# An antibody Fv against a DUF3888 protein

The target is a DUF3888 domain-containing protein from Bacillales: MNKTMLPAIILTFLLLSFGGTPKATADTEIIPQDQFPSLLEGAFLRSLGWTILDIMEAHGDTQLFENERIEKISQNNGQYDVTLRVIGFEGAHSPPYKLIRMTIRFPGNGGNANYSVISYSHRIISDKEFEELTKNAMK

The starting binder is an antibody Fv: VH: QVQLQQSGAELMKPGASVKISCKATGYTFEDSYMEWVKQRPGHGLEWIGEIDPFFDIKNYNEKFKGKATFTADTSSNTAYMQLSSLTSEDSAVYYCARFPSPVGGNFDYWGQGTSVTVSS VL: DIKMTQSPSSMYASLGERVTITCKASQDISNSLSWFQQKPGKSPKTLIYRASKLQDGVPSRFSGSGSGQDYSLTISSLEYEDMGIYYCLQNLKFPLTFGSGTKLEIK

In silico complex, binder last:
């Protein structure tokens, strides 16, 4: 290797880095909802089962849930914000159905090494919306 | 093909315990609730309770608390119900049944039943 | 507990007749009701769920109707294979509760 070429290559690379900030081409990933979850999505969702229940309970939702899907993943400064949704049942495996959406940050803010809850929302949904949301969800 | 295969008939003495198995095939065991139902001759059907095999969360009919205990073994896709302190009132046919998910239906597949007879 | 009162407890009907079996809940159960058939020596089989939805593989002569506290199972034209015991079940609230059953016989 030529010693003079190595410094020039490094300098050129540094100049390209300053002149053209590399785009984080996967800063945000929108997960298609018209396909069944990939094995990776499924495995990750399963690993969150108790985390989801704990977050729901902390927000006053003590019902059971099914049909989880990841909707979006965003990366920011080494943290990942995962937006997921589940369907809650207020009855004994019966309507009313509730759409519960949350964004969870991994790893968490500050001293929390596990996760942080960034957003949480819920609403009652119709039977028609339930059918659409459960077509391609976790079984 | 979804199938629920229950353990065989049991002849038991009063005061004993019995454990009934329900082996699931043809679906992802953790994705559905397993329901347990009692049927005595002339008494129709009674819901004993259920288990969510994924979370290991159990819902018991209050009438059967202390009588029935549910477990699930996800490595063998088998749900279990133990009946303790058996009396003649426990002589019945016991069914397991699947509550499907994500479909918001009801018991869609039933086991063949397990007859438990408690001698006097 | 929600009580399910099922009527009649037994009945005879002729082939081809329209048969109606009723189930009354002790409170509004918001269509959270299923119908089951049990033939002699067999496990129960789901016919109807959510009051009116036909389970896959169930003949279209079976239908469910009702709302609030009052629900019905109808067989539009009775066939010999329909003999058995019919049960309703509510799943609005735990504990899940069955009706006492209706025995249907062909005369």
């Amino acid at each position: 290797m030529n010693k003079t070429m190595l410094p020039a290559i490094i300098l050129t690379f540094l100049l390209l880095s300053f002149g053209g900030t590399p785009k984080a081409t996967a800063d945000t990933e929108i997960i298609p909802q018209d396909q069944f979850p990939s094995l990776l999505e499924g495995a990750f969702l399963r690993s969150l089962g108790w985390t989801i229940l704990d977050i729901m309970e902390a927000h006053g939702d003590t019902q059971l849930f099914e049909n989880e899907r990841i909707e979006k993943i965003s990366q920011n400064n080494g943290q990942y914000d995962v937006t997921l949704r589940v369907i809650g049942f207020e009855g004994a495996h019966s309507p009313p159905y509730k759409l519960i959406r949350m964004t969870i940050r991994f790893p968490g803010n500050g001293g929390n090494a596990n996760y942080s809850v960034i957003s949480y929302s819920h609403r009652i949904i119709s039977d028609k919306e339930f059918e659409e949301l459960t077509k391609n969800a976790m079984k | 093909q979804v199938q629920l295969q229950q353990s065989g008939a049991e002849l038991m003495k009063p005061g004993a315990s019995v454990k009934i198995s329900c082996k699931a095939t043809g679906y992802t065991f953790e994705d559905s609730y397993m329901e347990w139902v009692k049927q005595r001759p002339g008494h129709g059907l009674e819901w004993i309770g259920e288990i969510d095999p994924f979370f290991d969360i159990k819902n018991y009919n209050e009438k059967f608390k202390g009588k029935a205990t549910f477990t699930a073994d996800t490595s063998s896709n088998t749900a279990y119900m133990q009946l303790s302190s058996l009396t003649s009132e426990d002589s019945a046919v016991y069914y397991c049944a699947r509550f499907p998910s994500p479909v918001g239906g009801n018991f869609d597949y039933w086991g063949q039943g397990t007859s438990v007879t408690v001698s006097s | 507990d929600i009580k399910m009162t099922q009527s009649p407890s037994s009945m005879y009907a002729s082939l081809g007749e329209r048969v109606t079996i009723t189930c009354k809940a002790s409170q509004d159960i918001s269509n959270s009701l299923s119908w089951f058939q049990q033939k002699p020596g067999k496990s129960p089989k789901t016919l109807i769920y959510r009051a009116s939805k036909l389970q896959d593989g169930v003949p279209s002569r079976f239908s469910g109707s009702g709302s609030g506290q009052d629900y019905s199972l109808t067989i539009s034209s009775l066939e010999y294979e329909d003999m058995g015991i019919y049960y309703c079940l509510q799943n609005l609230k735990f504990p899940l509760t069955f009706g006492s059953g209706t025995k249907l016989e062909i005369k």

The site spans a helix carrying R46, G49, W50 and L53, a segment from L64 to N67, and a loop around H93, with the target's C-terminal region alongside. Binder residues take the prefix H: (heavy) or L: (light) and are numbered sequentially along each chain; unprefixed residues belong to the target. All structures and binding effects here are computed, and none is measured.

## The helix face and CDR-H3

The first mutant combines H:F55N and L:K93R. H:F55 lies against G49, W50, L53 and F65, while L:K93 only grazes A92. The pair is predicted to make binding much weaker than in the starting design. No reliable pose emerges. A small amide probably covers this hydrophobic patch poorly, though the light-chain mutation may contribute.

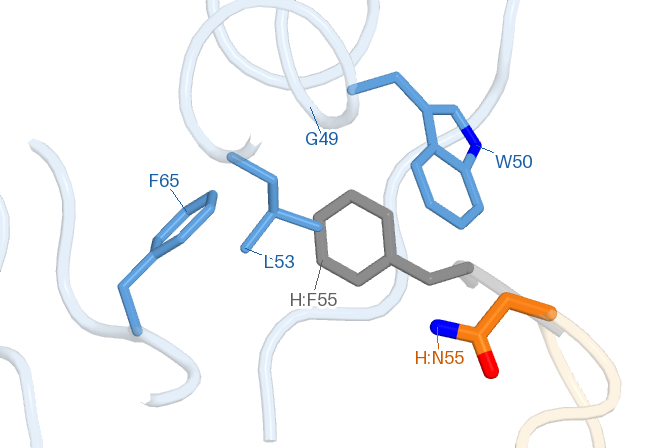
H:F55N beside G49, W50, L53 and F65, with the old side chain gray, the new one orange and target residues blue. Each close-up shows one of several predicted models, with close polar atoms joined by dashes; the discussion ignores those that don't recur across predictions.

H:S101L replaces a serine that hydrogen-bonds to E66. When it is introduced, the modelled complex is weaker, and its pose is uncertain. Leucine may be too bulky and nonpolar for a place beside a carboxylate.

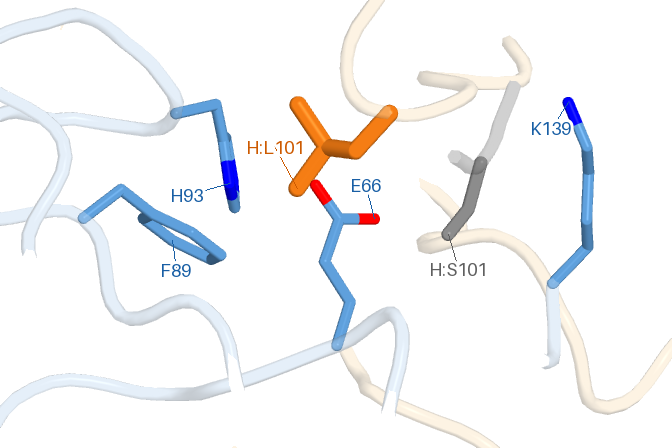
H:S101L with E66, F89, H93 and K139.

Consider H:F55Y with H:P102I, which alter the ring on the helix and a proline resting on N67. Together they help predicted binding, and this mutant becomes the running best. H:Y55 keeps G49 and W50 but loses L53 and F65. H:I102 packs against E66, I87, F89, H93, Y97 and F130, and its backbone hydrogen-bonds to E66. Filling this largely aromatic pocket likely explains the gain, although neither mutation is tested alone.

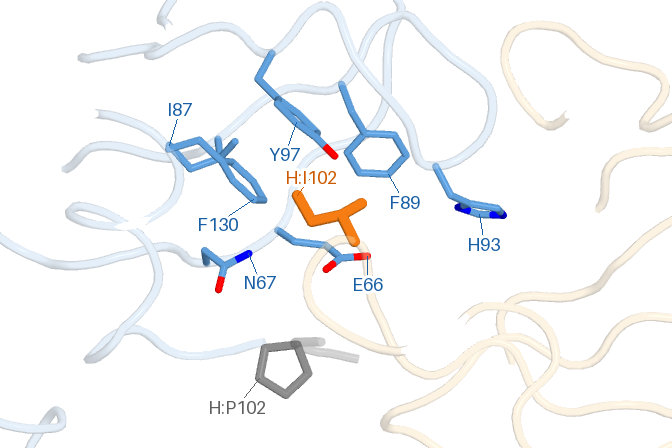
H:P102I with E66, N67, I87, F89, H93, Y97 and F130, the earlier binder laid onto the mutant's pose.

H:I102N and L:F94Y change that pocket residue and a ring touching A92. They make predicted binding much weaker. H:Y55 aside, the two mutations are the only differences from the start. L:Y94 still meets A92, but H:N102 merely brushes E66 and K139, and H:V103 leaves T134. New contacts elsewhere, including a salt bridge from L:R50 to D127, do not compensate. The vacated pocket is the likelier cause.

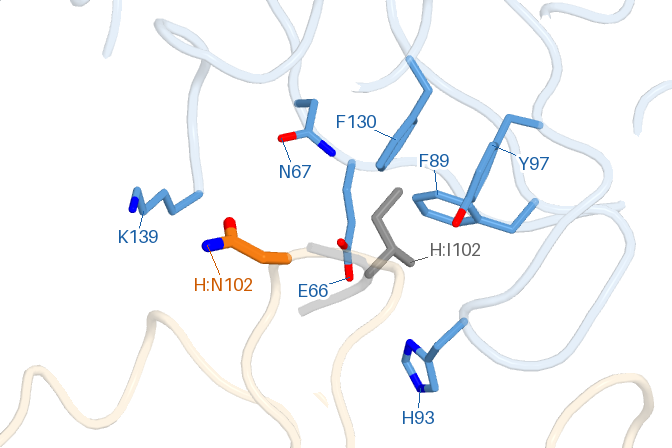
H:I102N with E66, F89, H93, Y97, F130 and K139.

H:E50T removes a glutamate hydrogen-bonded to H93, and H:I102E puts a charge in place of the pocket isoleucine. With both introduced, the modelled complex is far weaker and has no dependable pose. Threonine is probably too short to reach H93, and glutamate would face both burial and repulsion from E66.

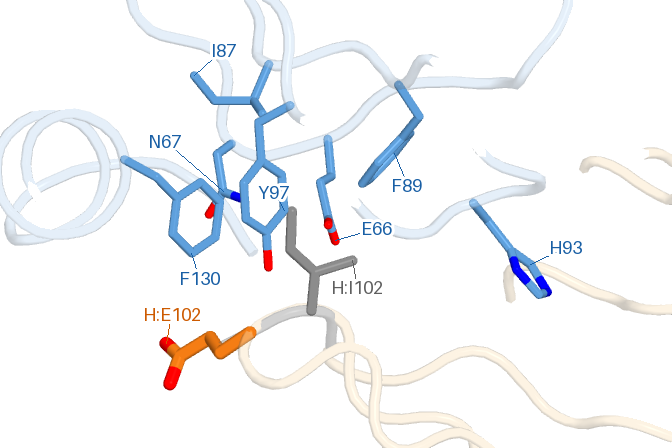
H:I102E with E66, I87, F89, H93, Y97 and F130.

## The loop around H93

Take H:S101T with L:L92I. In the running best, H:S101 only skims E66 and K139, while L:L92 forms a backbone-to-backbone hydrogen bond with A92. The pair badly hurts predicted binding and leaves the pose unresolved. Both new side chains branch next to the backbone, which could crowd or reshape either loop.

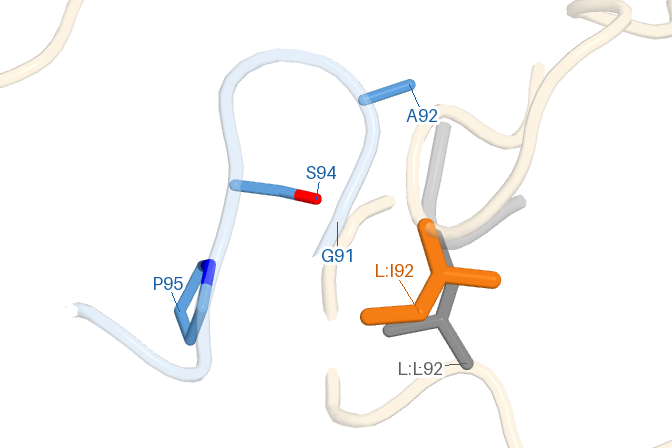
L:L92I with G91, A92, S94 and P95.

H:F54M and H:F99Y alter rings that lie on R46 and H93, respectively. They are predicted to make binding much weaker. Without a trustworthy pose, the cause is open: methionine gives up a flat face against arginine, and tyrosine adds a hydroxyl that may not fit near H93.

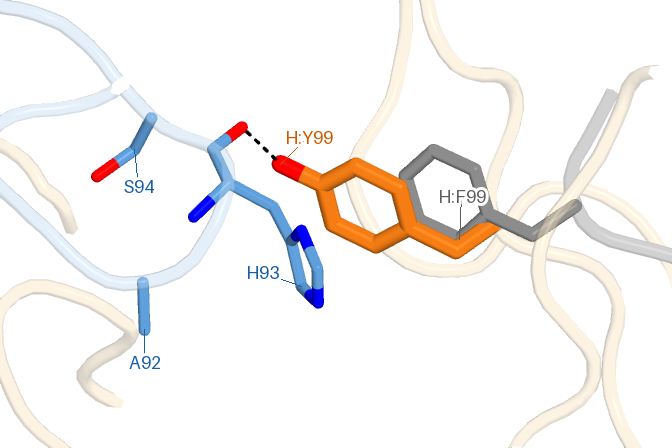
H:F99Y with A92, H93 and S94.

H:F54Y and H:I102S again change the ring on R46 and the pocket residue. When they are introduced, the computed complex is far weaker. H:Y54 stays on R46 and H:Y55 gains F65, but H:S102 scarcely reaches E66, and H:V103 loses T134. The resemblance to the H:I102N mutant suggests that a small polar residue cannot hold the pocket.

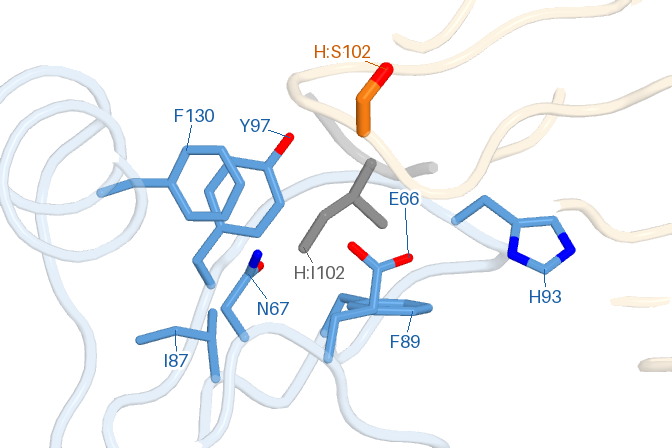
H:I102S with E66, I87, F89, H93, Y97 and F130.

Now consider L:N91D. The asparagine hydrogen-bonds to the backbone of A92, and its own backbone bonds to S94. This mutation alone greatly hurts predicted binding, and no convincing pose remains. Aspartate has nearly the same shape, so the likely problem is trading a hydrogen-bond donor for a negative charge beside the target's backbone.

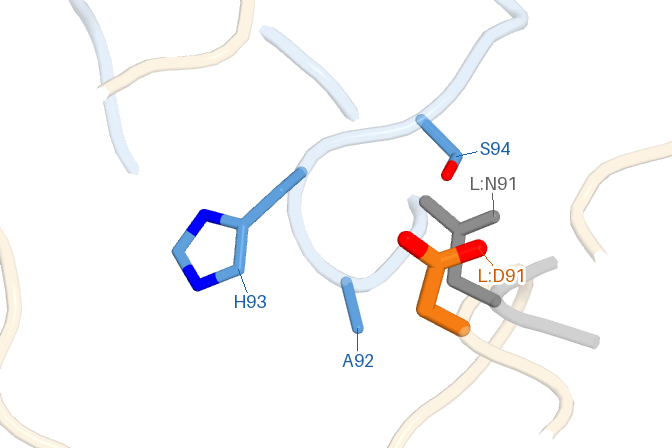
L:N91D with A92, H93 and S94.

## The flanks of CDR-H3

H:S101G removes the side chain that skims E66 and K139. It makes predicted binding about the same, and the running best stands. Glycine still grazes E66. The hydroxyl thus seems dispensable in this design, and limited room would fit the results with leucine and threonine too.

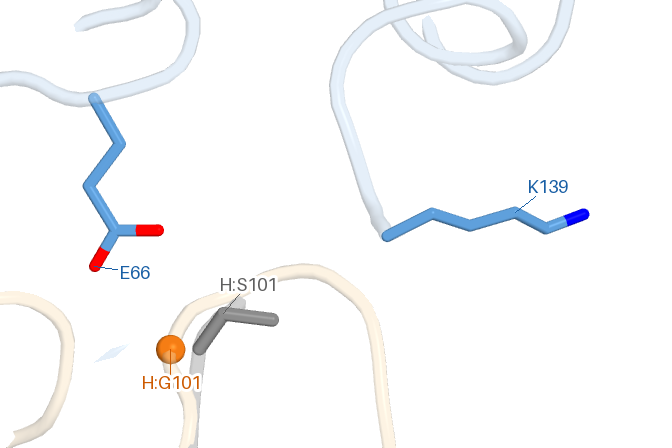
H:S101G with E66 and K139.

H:G104H adds a side chain where glycine has no steady target contact. When it is introduced, the modelled complex is tighter, and the mutation joins the running best. The histidine makes only glancing contact with A137, too little to explain the gain. An effect on the loop's shape is possible.

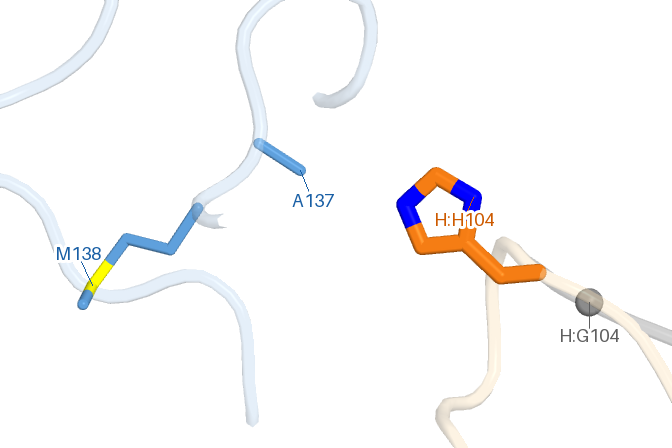
H:G104H with A137 and M138.

## The rim and center of the site

Take H:F54V with L:R50N. H:F54 rests on R46, and L:R50 now forms a salt bridge with E131. The pair hurts predicted binding. Valine still touches R46, but L:N50 has no steady partner. H:Y55 gives up its packing on W50 and L53, though its backbone bonds to W50, while H:D52 pairs with K139 and H:Y33 meets E66. Either the lost salt bridge or the looser helix packing could be responsible.

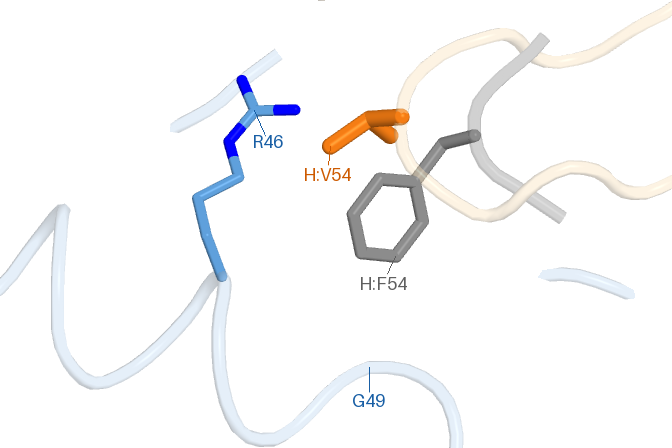
H:F54V with R46 and G49.

L:N91M replaces the amide that bonds to the backbone of A92. It is predicted to make binding weaker. The main-chain bond to S94 survives, but the bond to A92 disappears, and L:R50 moves from E131 to Y97. Neither methionine nor aspartate can donate a side-chain hydrogen bond, which suggests that this is asparagine's role.

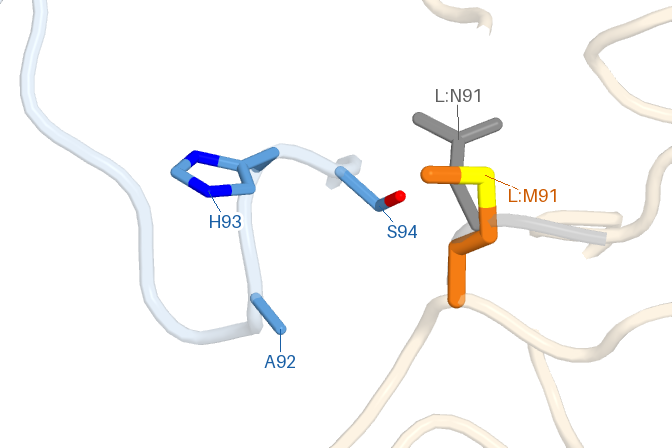
L:N91M with A92, H93 and S94.

H:I102L exchanges the isoleucine among E66, F89, H93, Y97 and F130 for its isomer. When it is introduced, the computed complex is weaker. Leucine keeps those neighbors and the backbone bond to E66, yet the L:R50 salt bridge to E131 is lost. The local contacts do not explain the result; different branching may subtly shift the fit.

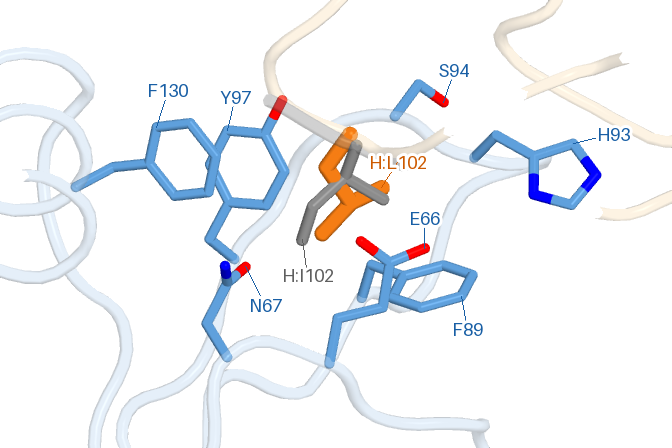
H:I102L with E66, F89, H93, Y97 and F130.

Consider H:Y33S with L:R50T, which remove a ring against H93 and the arginine paired with E131. They severely hurt predicted binding, and the pose cannot be placed with confidence. Both replacements are probably too short to reach the old partners, but their effects cannot be separated.

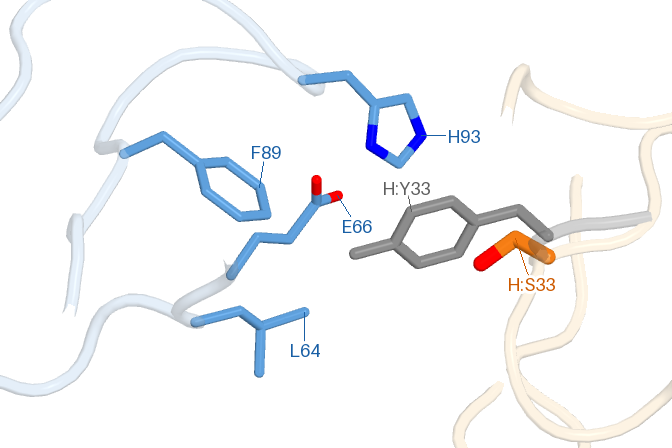
H:Y33S with L64, E66, F89 and H93, the mutant laid onto the earlier design's pose.

H:F99Q and H:V103Y change a ring on H93 and a valine against F130 and T134. They make predicted binding much weaker, with no reliable pose. Glutamine may give up aromatic packing on the histidine, while tyrosine may overfill the space beside the helix.

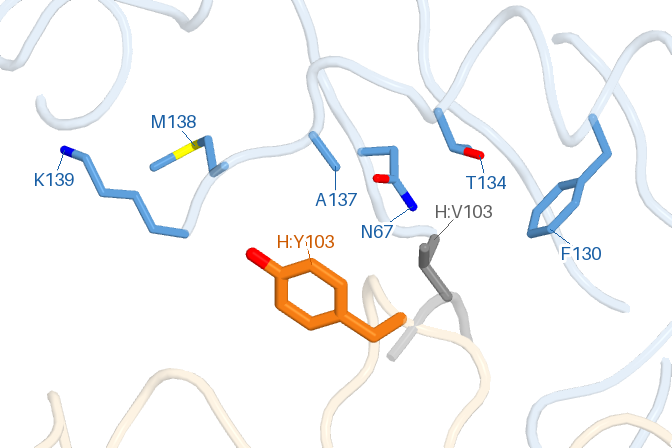
H:V103Y with F130, T134, A137 and M138, the mutant laid onto the earlier design's pose.

H:D52I replaces an aspartate with no steady target contact, and H:Y55F reverts the tyrosine lying on G49, W50 and L53. When both are introduced, the modelled complex is tighter, and this mutant becomes the running best. H:I52 packs against L64, and H:F55 adds F65 to the helix contacts. H:F54 also reaches G49, and H:Y33 meets E66. A more continuous hydrophobic face on CDR-H2 is a plausible reason, though neither mutation can be credited alone.

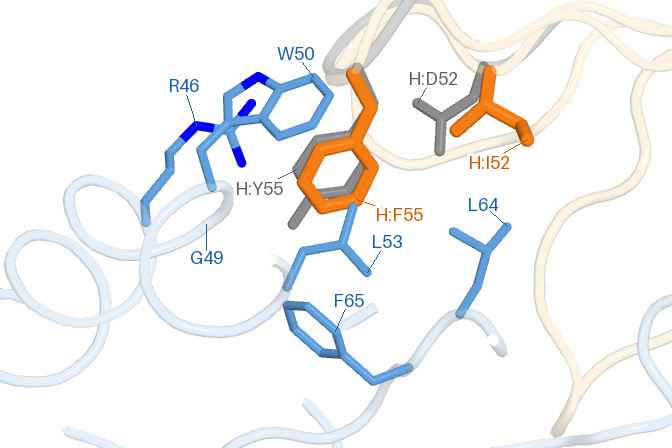
H:Y55F and H:D52I with R46, G49, W50, L53, L64 and F65.

## What the target asks of a binder

The best design overall carries H:D52I, H:P102I and H:G104H, with phenylalanine restored at H:55. It is predicted to bind far better than the start, and its modelled interface is moderately confident.

Its sequence is: VH: QVQLQQSGAELMKPGASVKISCKATGYTFEDSYMEWVKQRPGHGLEWIGEIIPFFDIKNYNEKFKGKATFTADTSSNTAYMQLSSLTSEDSAVYYCARFPSIVHGNFDYWGQGTSVTVSS VL: DIKMTQSPSSMYASLGERVTITCKASQDISNSLSWFQQKPGKSPKTLIYRASKLQDGVPSRFSGSGSGQDYSLTISSLEYEDMGIYYCLQNLKFPLTFGSGTKLEIK

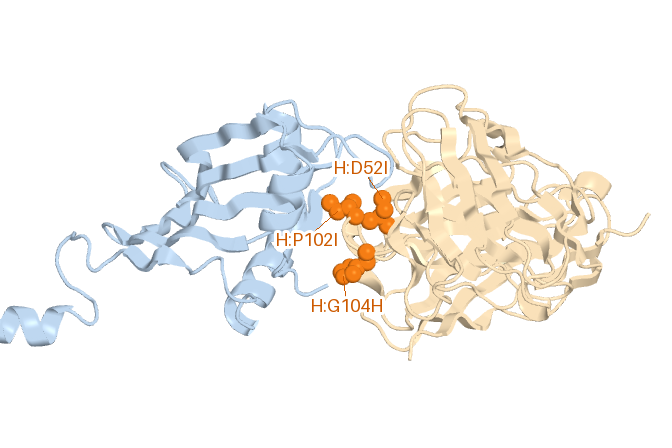
The whole final complex, with the target pale blue, the binder pale orange and side chains that differ from the start as orange spheres.

The predictions favor hydrophobic side chains in two places. One is the pocket lined by I87, F89, H93, Y97 and F130, where isoleucine at H:102 does better than leucine. The other runs from the W50 helix to L64 and F65, covered by H:I52, H:F54, H:F55 and H:I57.

Around the H93 loop, they favor keeping the rings of H:Y33 and H:F99, the carboxylate of H:E50 and the backbone bonds of CDR-L3. The clearest evidence here is for the amide of L:N91, since the other positions were changed only in pairs. At the rim, the best model pairs H:E30 and H:D31 with R46, and L:R50 with E131. Histidine is favored over glycine at H:104, for unclear reasons.

The predictions argue against polar or charged residues at H:102, bulk at H:101 and loss of the hydrogen-bond donor at L:91. More tentatively, they also disfavor a small polar residue at H:55 and a large ring at H:103.